Interviewer: What is the target, and where does the binder sit?

Designer: It is an anti-anti-sigma factor from Leeuwenhoekiella, possibly just one domain. The site is mostly helical, with hydrophobic side chains bordered by polar ones. All structures and outcomes here are computed, not measured.

Interviewer: The target sequence is: MVTLTKRKYVLKINGKLTSKNVSETQKKIEYALTRYNNISINISGIEKMDISGVFMLYLIKKTAVEKQKRVSLTGLNNKAFKNALKTTGVSNLFITRFCTKYTSIEK

The starting binder, a 65-residue miniprotein, is: SDEDDLKKAADYMARFIKRFKKRRKIKKEKDVKEVLKENFPLSPEALKKFVKVVTEILKKEGEIE

Predicted structure:
Amino acid sequence: MVTLTKRKYVLKINGKLTSKNVSETQKKIEYALTRYNNISINISGIEKMDISGVFMLYLIKKTAVEKQKRVSLTGLNNKAFKNALKTTGVSNLFITRFCTKYTSIEK
Amino acid sequence: SDEDDLKKAADYMARFIKRFKKRRKIKKEKDVKEVLKENFPLSPEALKKFVKVVTEILKKEGEIE
């Protein structure tokens, strides 16, 4: 019998995800990825986010794909997240690549 | 401020690059550009901006020439 084969680790991020704590948050997620093959990161409770937080989430997703693990993001309607994507000065190409998986309508 | 946030993002990128030095010789700006282009979803304009700032950080830390 295999234990934990469908187990999903949920990590919720509240408050700020900025340059001050992004490295610590990344370490927690990376540690969880050594223990679980399927992680959900809930960002619905974020109140403030900057470009370093956006980059960290992208790198976690990229790393998980490279290691054949699953990372999903929930709470994508969060205003701080949306504002970070708009106000960071990174190109629309960055926004399109990062959000294409979660943007359903194109026509 | 937005400039402070961009500087801290560049600090994050510099720390990421230092992890690569174990496997790859990173000696100059061209090497920094290649690593950032491969690992971060940056437009050409953003890439130029971050390569410049990250290279300066690494030079000041003695990590590259």

The first design carries L6E, A9L and R15K. Binder Leu6 and Arg15 graze target Ile51 and Ser23 respectively, while Ala9 rests against Ile51 and Phe55. Do these mutations affect binding at all?

Designer: Yes, they are predicted to weaken it, so the start remains the current lead. No reliable pose emerges. Charge or extra bulk near target Ile51 may be unwelcome.

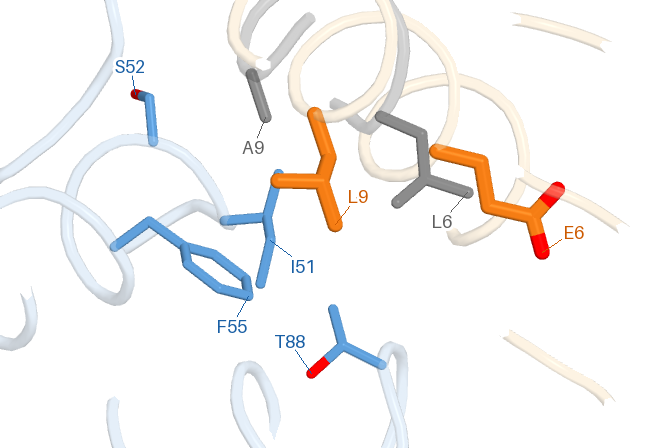
A9L and L6E near target Ile51 and Phe55, with old side chains gray, new ones orange and target residues blue. Here and below, any dashes link polar atoms that lie close in one sampled model; the text goes by what most predictions agree on, which may be fewer bonds.

Interviewer: Assess whether K8G, M13L and A46L damage binding. Lys8 touches target Ser19, Met13 touches Phe55, and Ala46 has no steady partner.

Designer: They don't; predicted binding improves greatly, making this the current lead. Leu13 keeps Phe55, Leu46 reaches Thr88, and Gly8 skims Ser19 and Ser52. Binder Tyr12 also gains target Val22, and Arg15 hydrogen-bonds to Ser23. The helices may settle closer, though no single mutation can claim the credit.

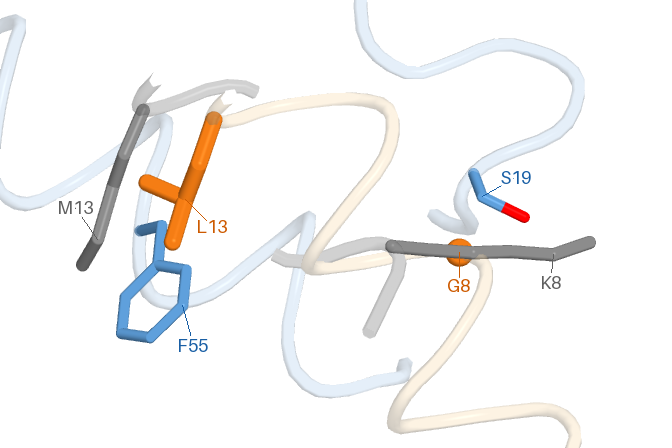
K8G and M13L with target Ser19 and Phe55.

Interviewer: What's the verdict on Y12K, R15Y and L42F? Tyr12 lies against target Val22, Ser52, Phe55 and Met56 and hydrogen-bonds to Gln26. Arg15 bonds to Ser23, and Leu42 touches Phe55.

Designer: Unfavorable: much weaker predicted binding, with no dependable pose. Losing tyrosine's broad ring is a plausible cause.

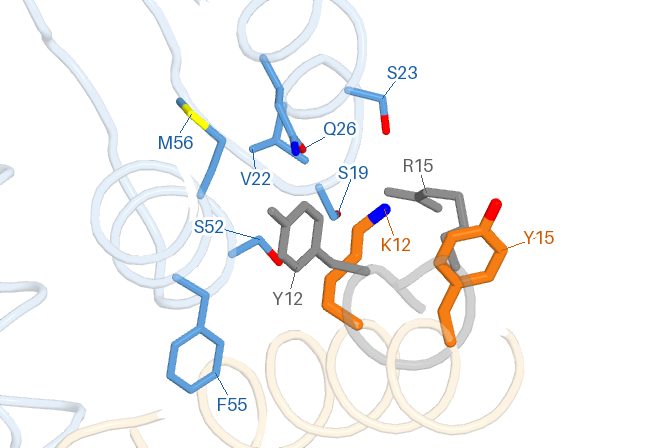
Y12K and R15Y with target Val22, Ser23, Gln26 and Met56.

Interviewer: Does L42W alone, replacing that leucine against target Phe55, outperform the current lead?

Designer: No, it is predicted to underperform. Trp42 still meets Phe55, and binder Phe40 gains target Tyr58, so the contacts don't explain the loss. The ring may be too bulky for this loop.

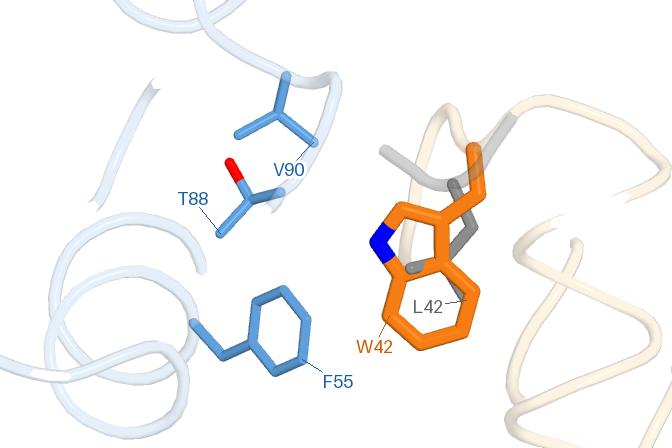
L42W with target Phe55, Thr88 and Val90.

Interviewer: Do D5P, L42Y and L46V change binding? Asp5 sits near target Asp50, Leu42 against Phe55, and Leu46 against Thr88.

Designer: Yes, they weaken it sharply in the prediction, leaving the pose uncertain. Proline could disturb the first helix, tyrosine could crowd the loop, and valine might fall short of Thr88.

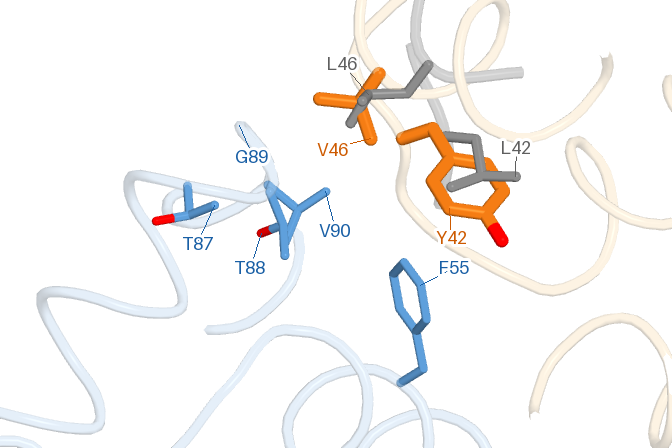
L42Y and L46V with target Phe55, Thr87 and Thr88.

Interviewer: Is N39Q damaging? Asn39, in the second helix, hydrogen-bonds to target Lys62.

Designer: It isn't; predicted binding holds steady, and the current lead stays. The longer Gln39 only brushes Tyr58 and Lys62, suggesting the hydrogen bond is dispensable.

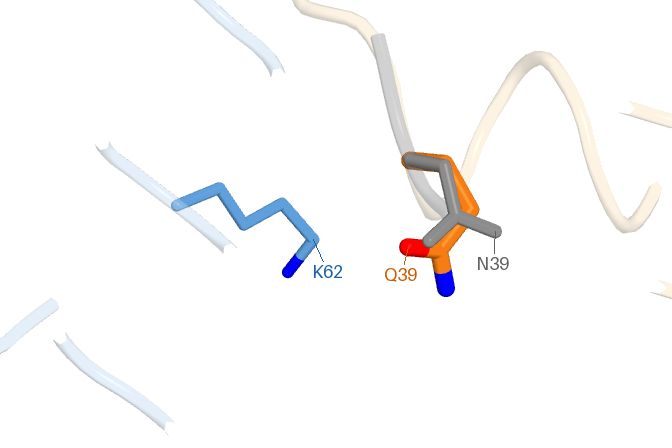
N39Q with target Lys62.

Interviewer: How do you judge Y12R, R15L and L42M? Tyr12 spans target Val22 to Met56, Arg15 bonds to Ser23, and Leu42 touches Phe55.

Designer: Unfavorably: computed binding is far weaker. Arg12 keeps Val22 and the Gln26 bond but loses Ser52, Phe55 and Met56. Leu15 trades Ser23 for Leu59, and Met42 only grazes Phe55 and Thr88. A hydrogen bond probably cannot replace the ring's packing.

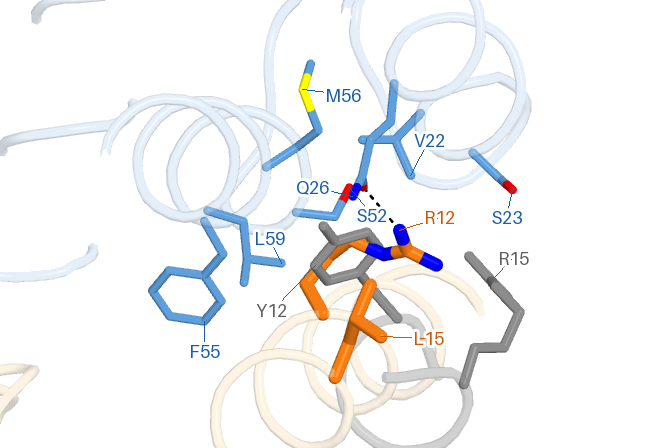
Y12R and R15L with target Ser23, Gln26, Phe55 and Leu59.

Interviewer: Does a design with D5Q and K21R beat the current lead? Asp5 faces the like charge of target Asp50, and Lys21 has no steady contact.

Designer: Yes, it is predicted to bind better and becomes the current lead. Neutral Gln5 rests against Asp50, while Arg21 stays uninvolved. Relief of repulsion is the likely reason, though the mutations come together.

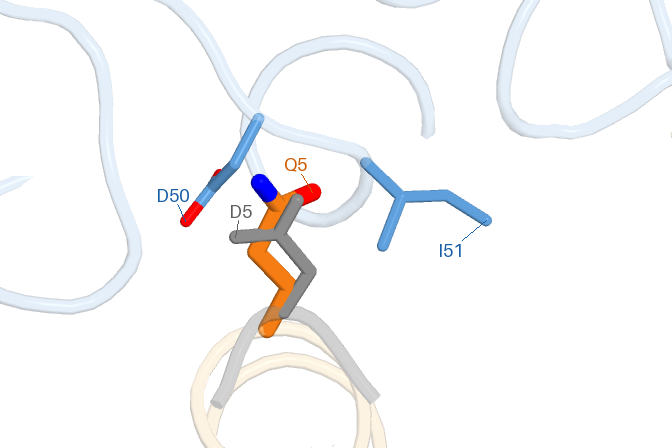
D5Q with target Asp50 and Ile51.

Interviewer: Does L42M by itself do anything? Leu42 still touches target Phe55.

Designer: Yes, it strengthens predicted binding and is carried forward. Met42 keeps Phe55, while neighboring binder Ser43 gains a backbone-to-backbone hydrogen bond with target Thr88 and touches Gly89. Binder Ala9 loses Phe55. Flexible, unbranched methionine may let the loop settle, so the earlier loss with L42M probably came from its companions.

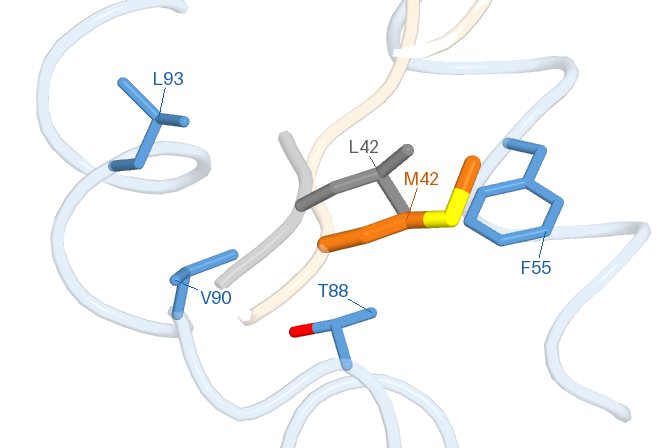
L42M with target Phe55, Thr88, Val90 and Leu93.

Interviewer: Assess whether A9V, F40R and M42T hurt. Ala9 now touches target Ser52, Phe40 covers Phe55 and Leu59, and Met42 meets Phe55.

Designer: They do; predicted binding suffers badly, and no trustworthy pose remains. Arginine and threonine put polar groups against a hydrophobic patch, and valine may crowd the helix.

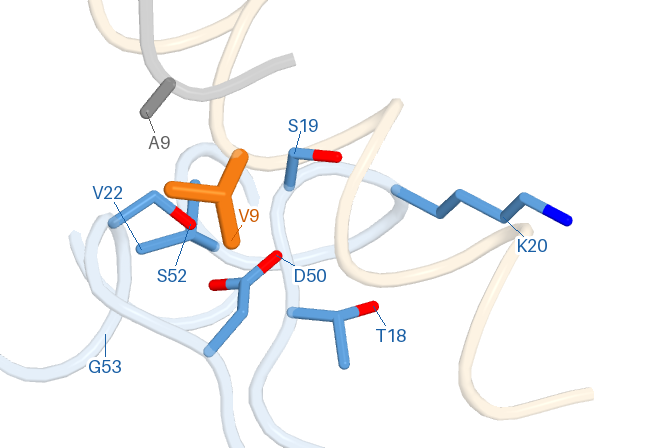
A9V laid onto the earlier design's pose, near target Ser19, Asp50 and Ser52.

Interviewer: What's the verdict on A9L, Y12N and N39K? Ala9 touches target Ser52, Tyr12 meets Val22, Gln26, Phe55 and Met56, and Asn39 bonds to Lys62.

Designer: Unfavorable: far weaker computed binding, without a convincing pose. Leucine may not fit, asparagine lacks the ring's reach, and lysine could repel Lys62.

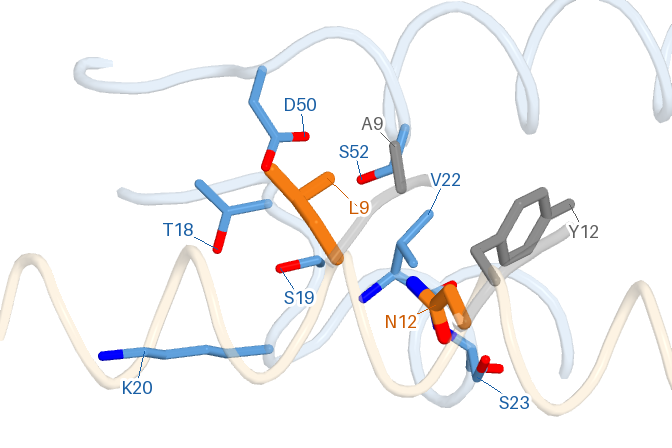
Y12N and A9L laid onto the earlier design's pose, near target Ser19, Val22 and Ser52.

Interviewer: Do L13W, R19N and P41V outperform the current lead? Leu13 touches target Phe55, Arg19 forms a salt bridge with Glu30, and Pro41 lies against Phe55 and Tyr58.

Designer: No, they are predicted to fall far behind, with the pose unresolved. Asparagine cannot keep the salt bridge, tryptophan may crowd Phe55, and valine could loosen the loop.

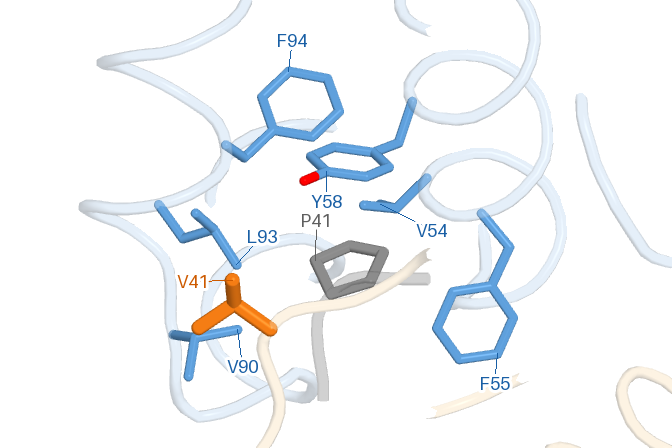
P41V laid onto the earlier design's pose, near target Phe55, Tyr58 and Phe94.

Interviewer: Does F40W make any difference? Phe40 sits against target Phe55 and Leu59.

Designer: Yes, it greatly weakens predicted binding. Trp40 keeps both partners, adds Tyr58 and hydrogen-bonds to the Phe55 backbone. But binder Pro41 loses Phe55, and Ser43 loses Thr88 and Gly89. The larger ring seems to displace the loop, costing more than it gains.

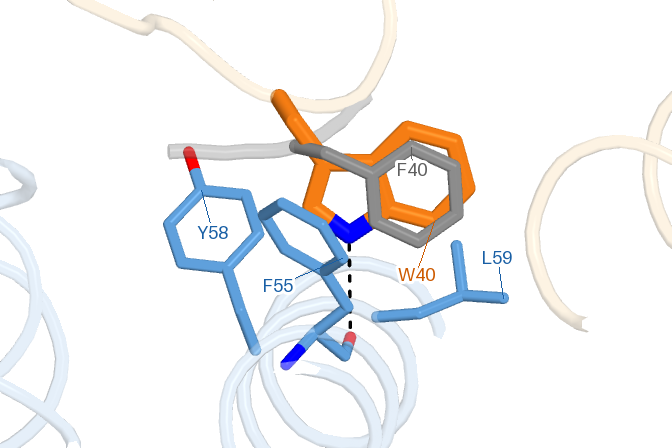
F40W with target Phe55, Tyr58 and Leu59.

Interviewer: Are R15K, K22E and E65N harmful? Arg15 bonds to target Ser23, while Lys22 and Glu65 have no steady partners.

Designer: They aren't; predicted binding is stable, and the current lead is kept. Lys15 just skims Ser23, and the other two stay clear of the target. That hydrogen bond apparently contributes little.

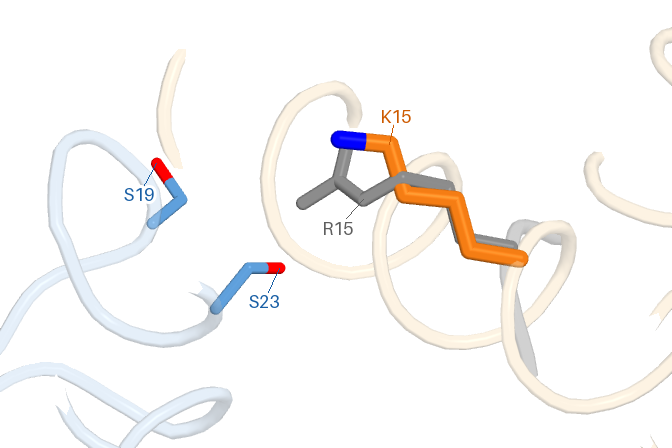
R15K with target Ser19 and Ser23.

Interviewer: And the verdict on L13M, E38W and P41F? Leu13 touches target Phe55, Glu38 grazes Lys62, and Pro41 meets Phe55 and Tyr58.

Designer: Unfavorable: much weaker modelled binding. Met13 and Trp38 keep their predecessors' contacts, while Phe41 leaves Phe55 and spreads across Tyr58, Val90, Leu93, Phe94 and Arg97. Binder Ala9, Tyr12 and Phe50 lose target Ser52, Phe55 and Ile51 respectively. The new ring may lever the binder out of position.

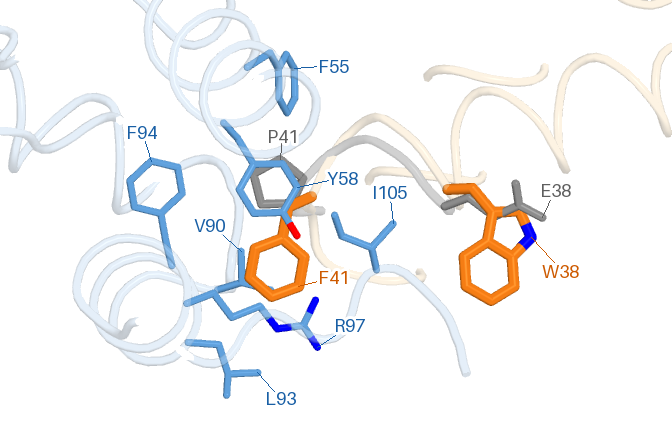
P41F and E38W with target Tyr58, Val90, Leu93, Phe94 and Arg97.

Interviewer: Does a design with M42L and V51T outperform the current lead? Met42 touches target Phe55, and binder Val51 has no steady contact.

Designer: No, its predicted binding is far worse. Leu42 keeps Phe55, but binder Pro41 loses it, and the Ser43 bond to target Thr88 disappears. That fits a preference for methionine, although Thr51, still off the target, might also unsettle the third helix.

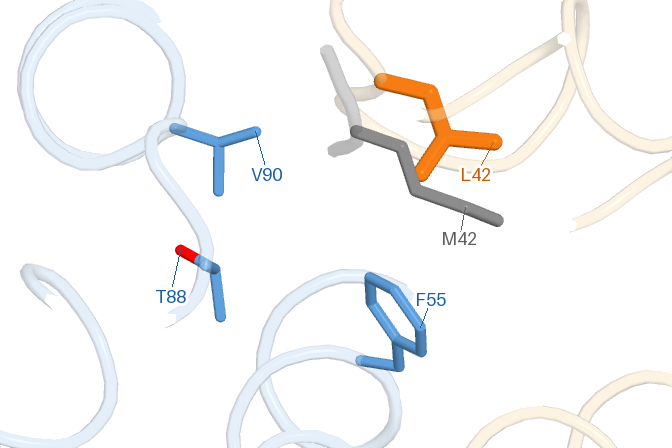
M42L with target Phe55, Thr88 and Val90.

Interviewer: Which design is best overall?

Designer: The one carrying D5Q, K8G, M13L, K21R, L42M and A46L. It has a confidently modelled interface and is predicted to bind far better than the start.

Its sequence is: SDEDQLKGAADYLARFIKRFRKRRKIKKEKDVKEVLKENFPMSPELLKKFVKVVTEILKKEGEIE

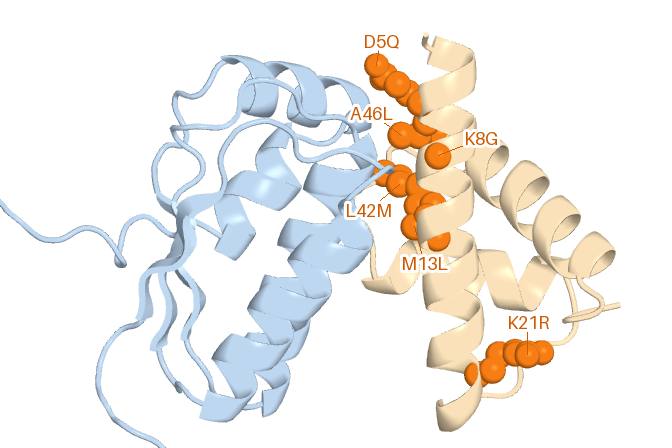
The final complex, with the target pale blue, the binder pale orange and side chains that differ from the start as orange spheres.

Interviewer: So what does this target want from a binder?

Designer: The predictions favor a close hydrophobic fit around target Phe55, supplied by binder Tyr12, Leu13, Phe40, Pro41, Met42 and Phe50, with Phe16 against target Leu59. Position 12 appears to need a ring that can also hydrogen-bond to Gln26. In the loop, they favor phenylalanine at 40, proline at 41 and flexible methionine at 42, with the Ser43 backbone meeting target Thr88 and Leu46 alongside.

The better designs also have small residues at 8 and 9, a neutral one facing target Asp50, and Arg19 paired with Glu30, though none of these is isolated. Positions 15 and 39 tolerate conservative swaps. Avoid large rings at 41 and 42, tryptophan at 40, and charges against the hydrophobic patch. Extra contacts seem to be a poor trade when they dislodge the loop.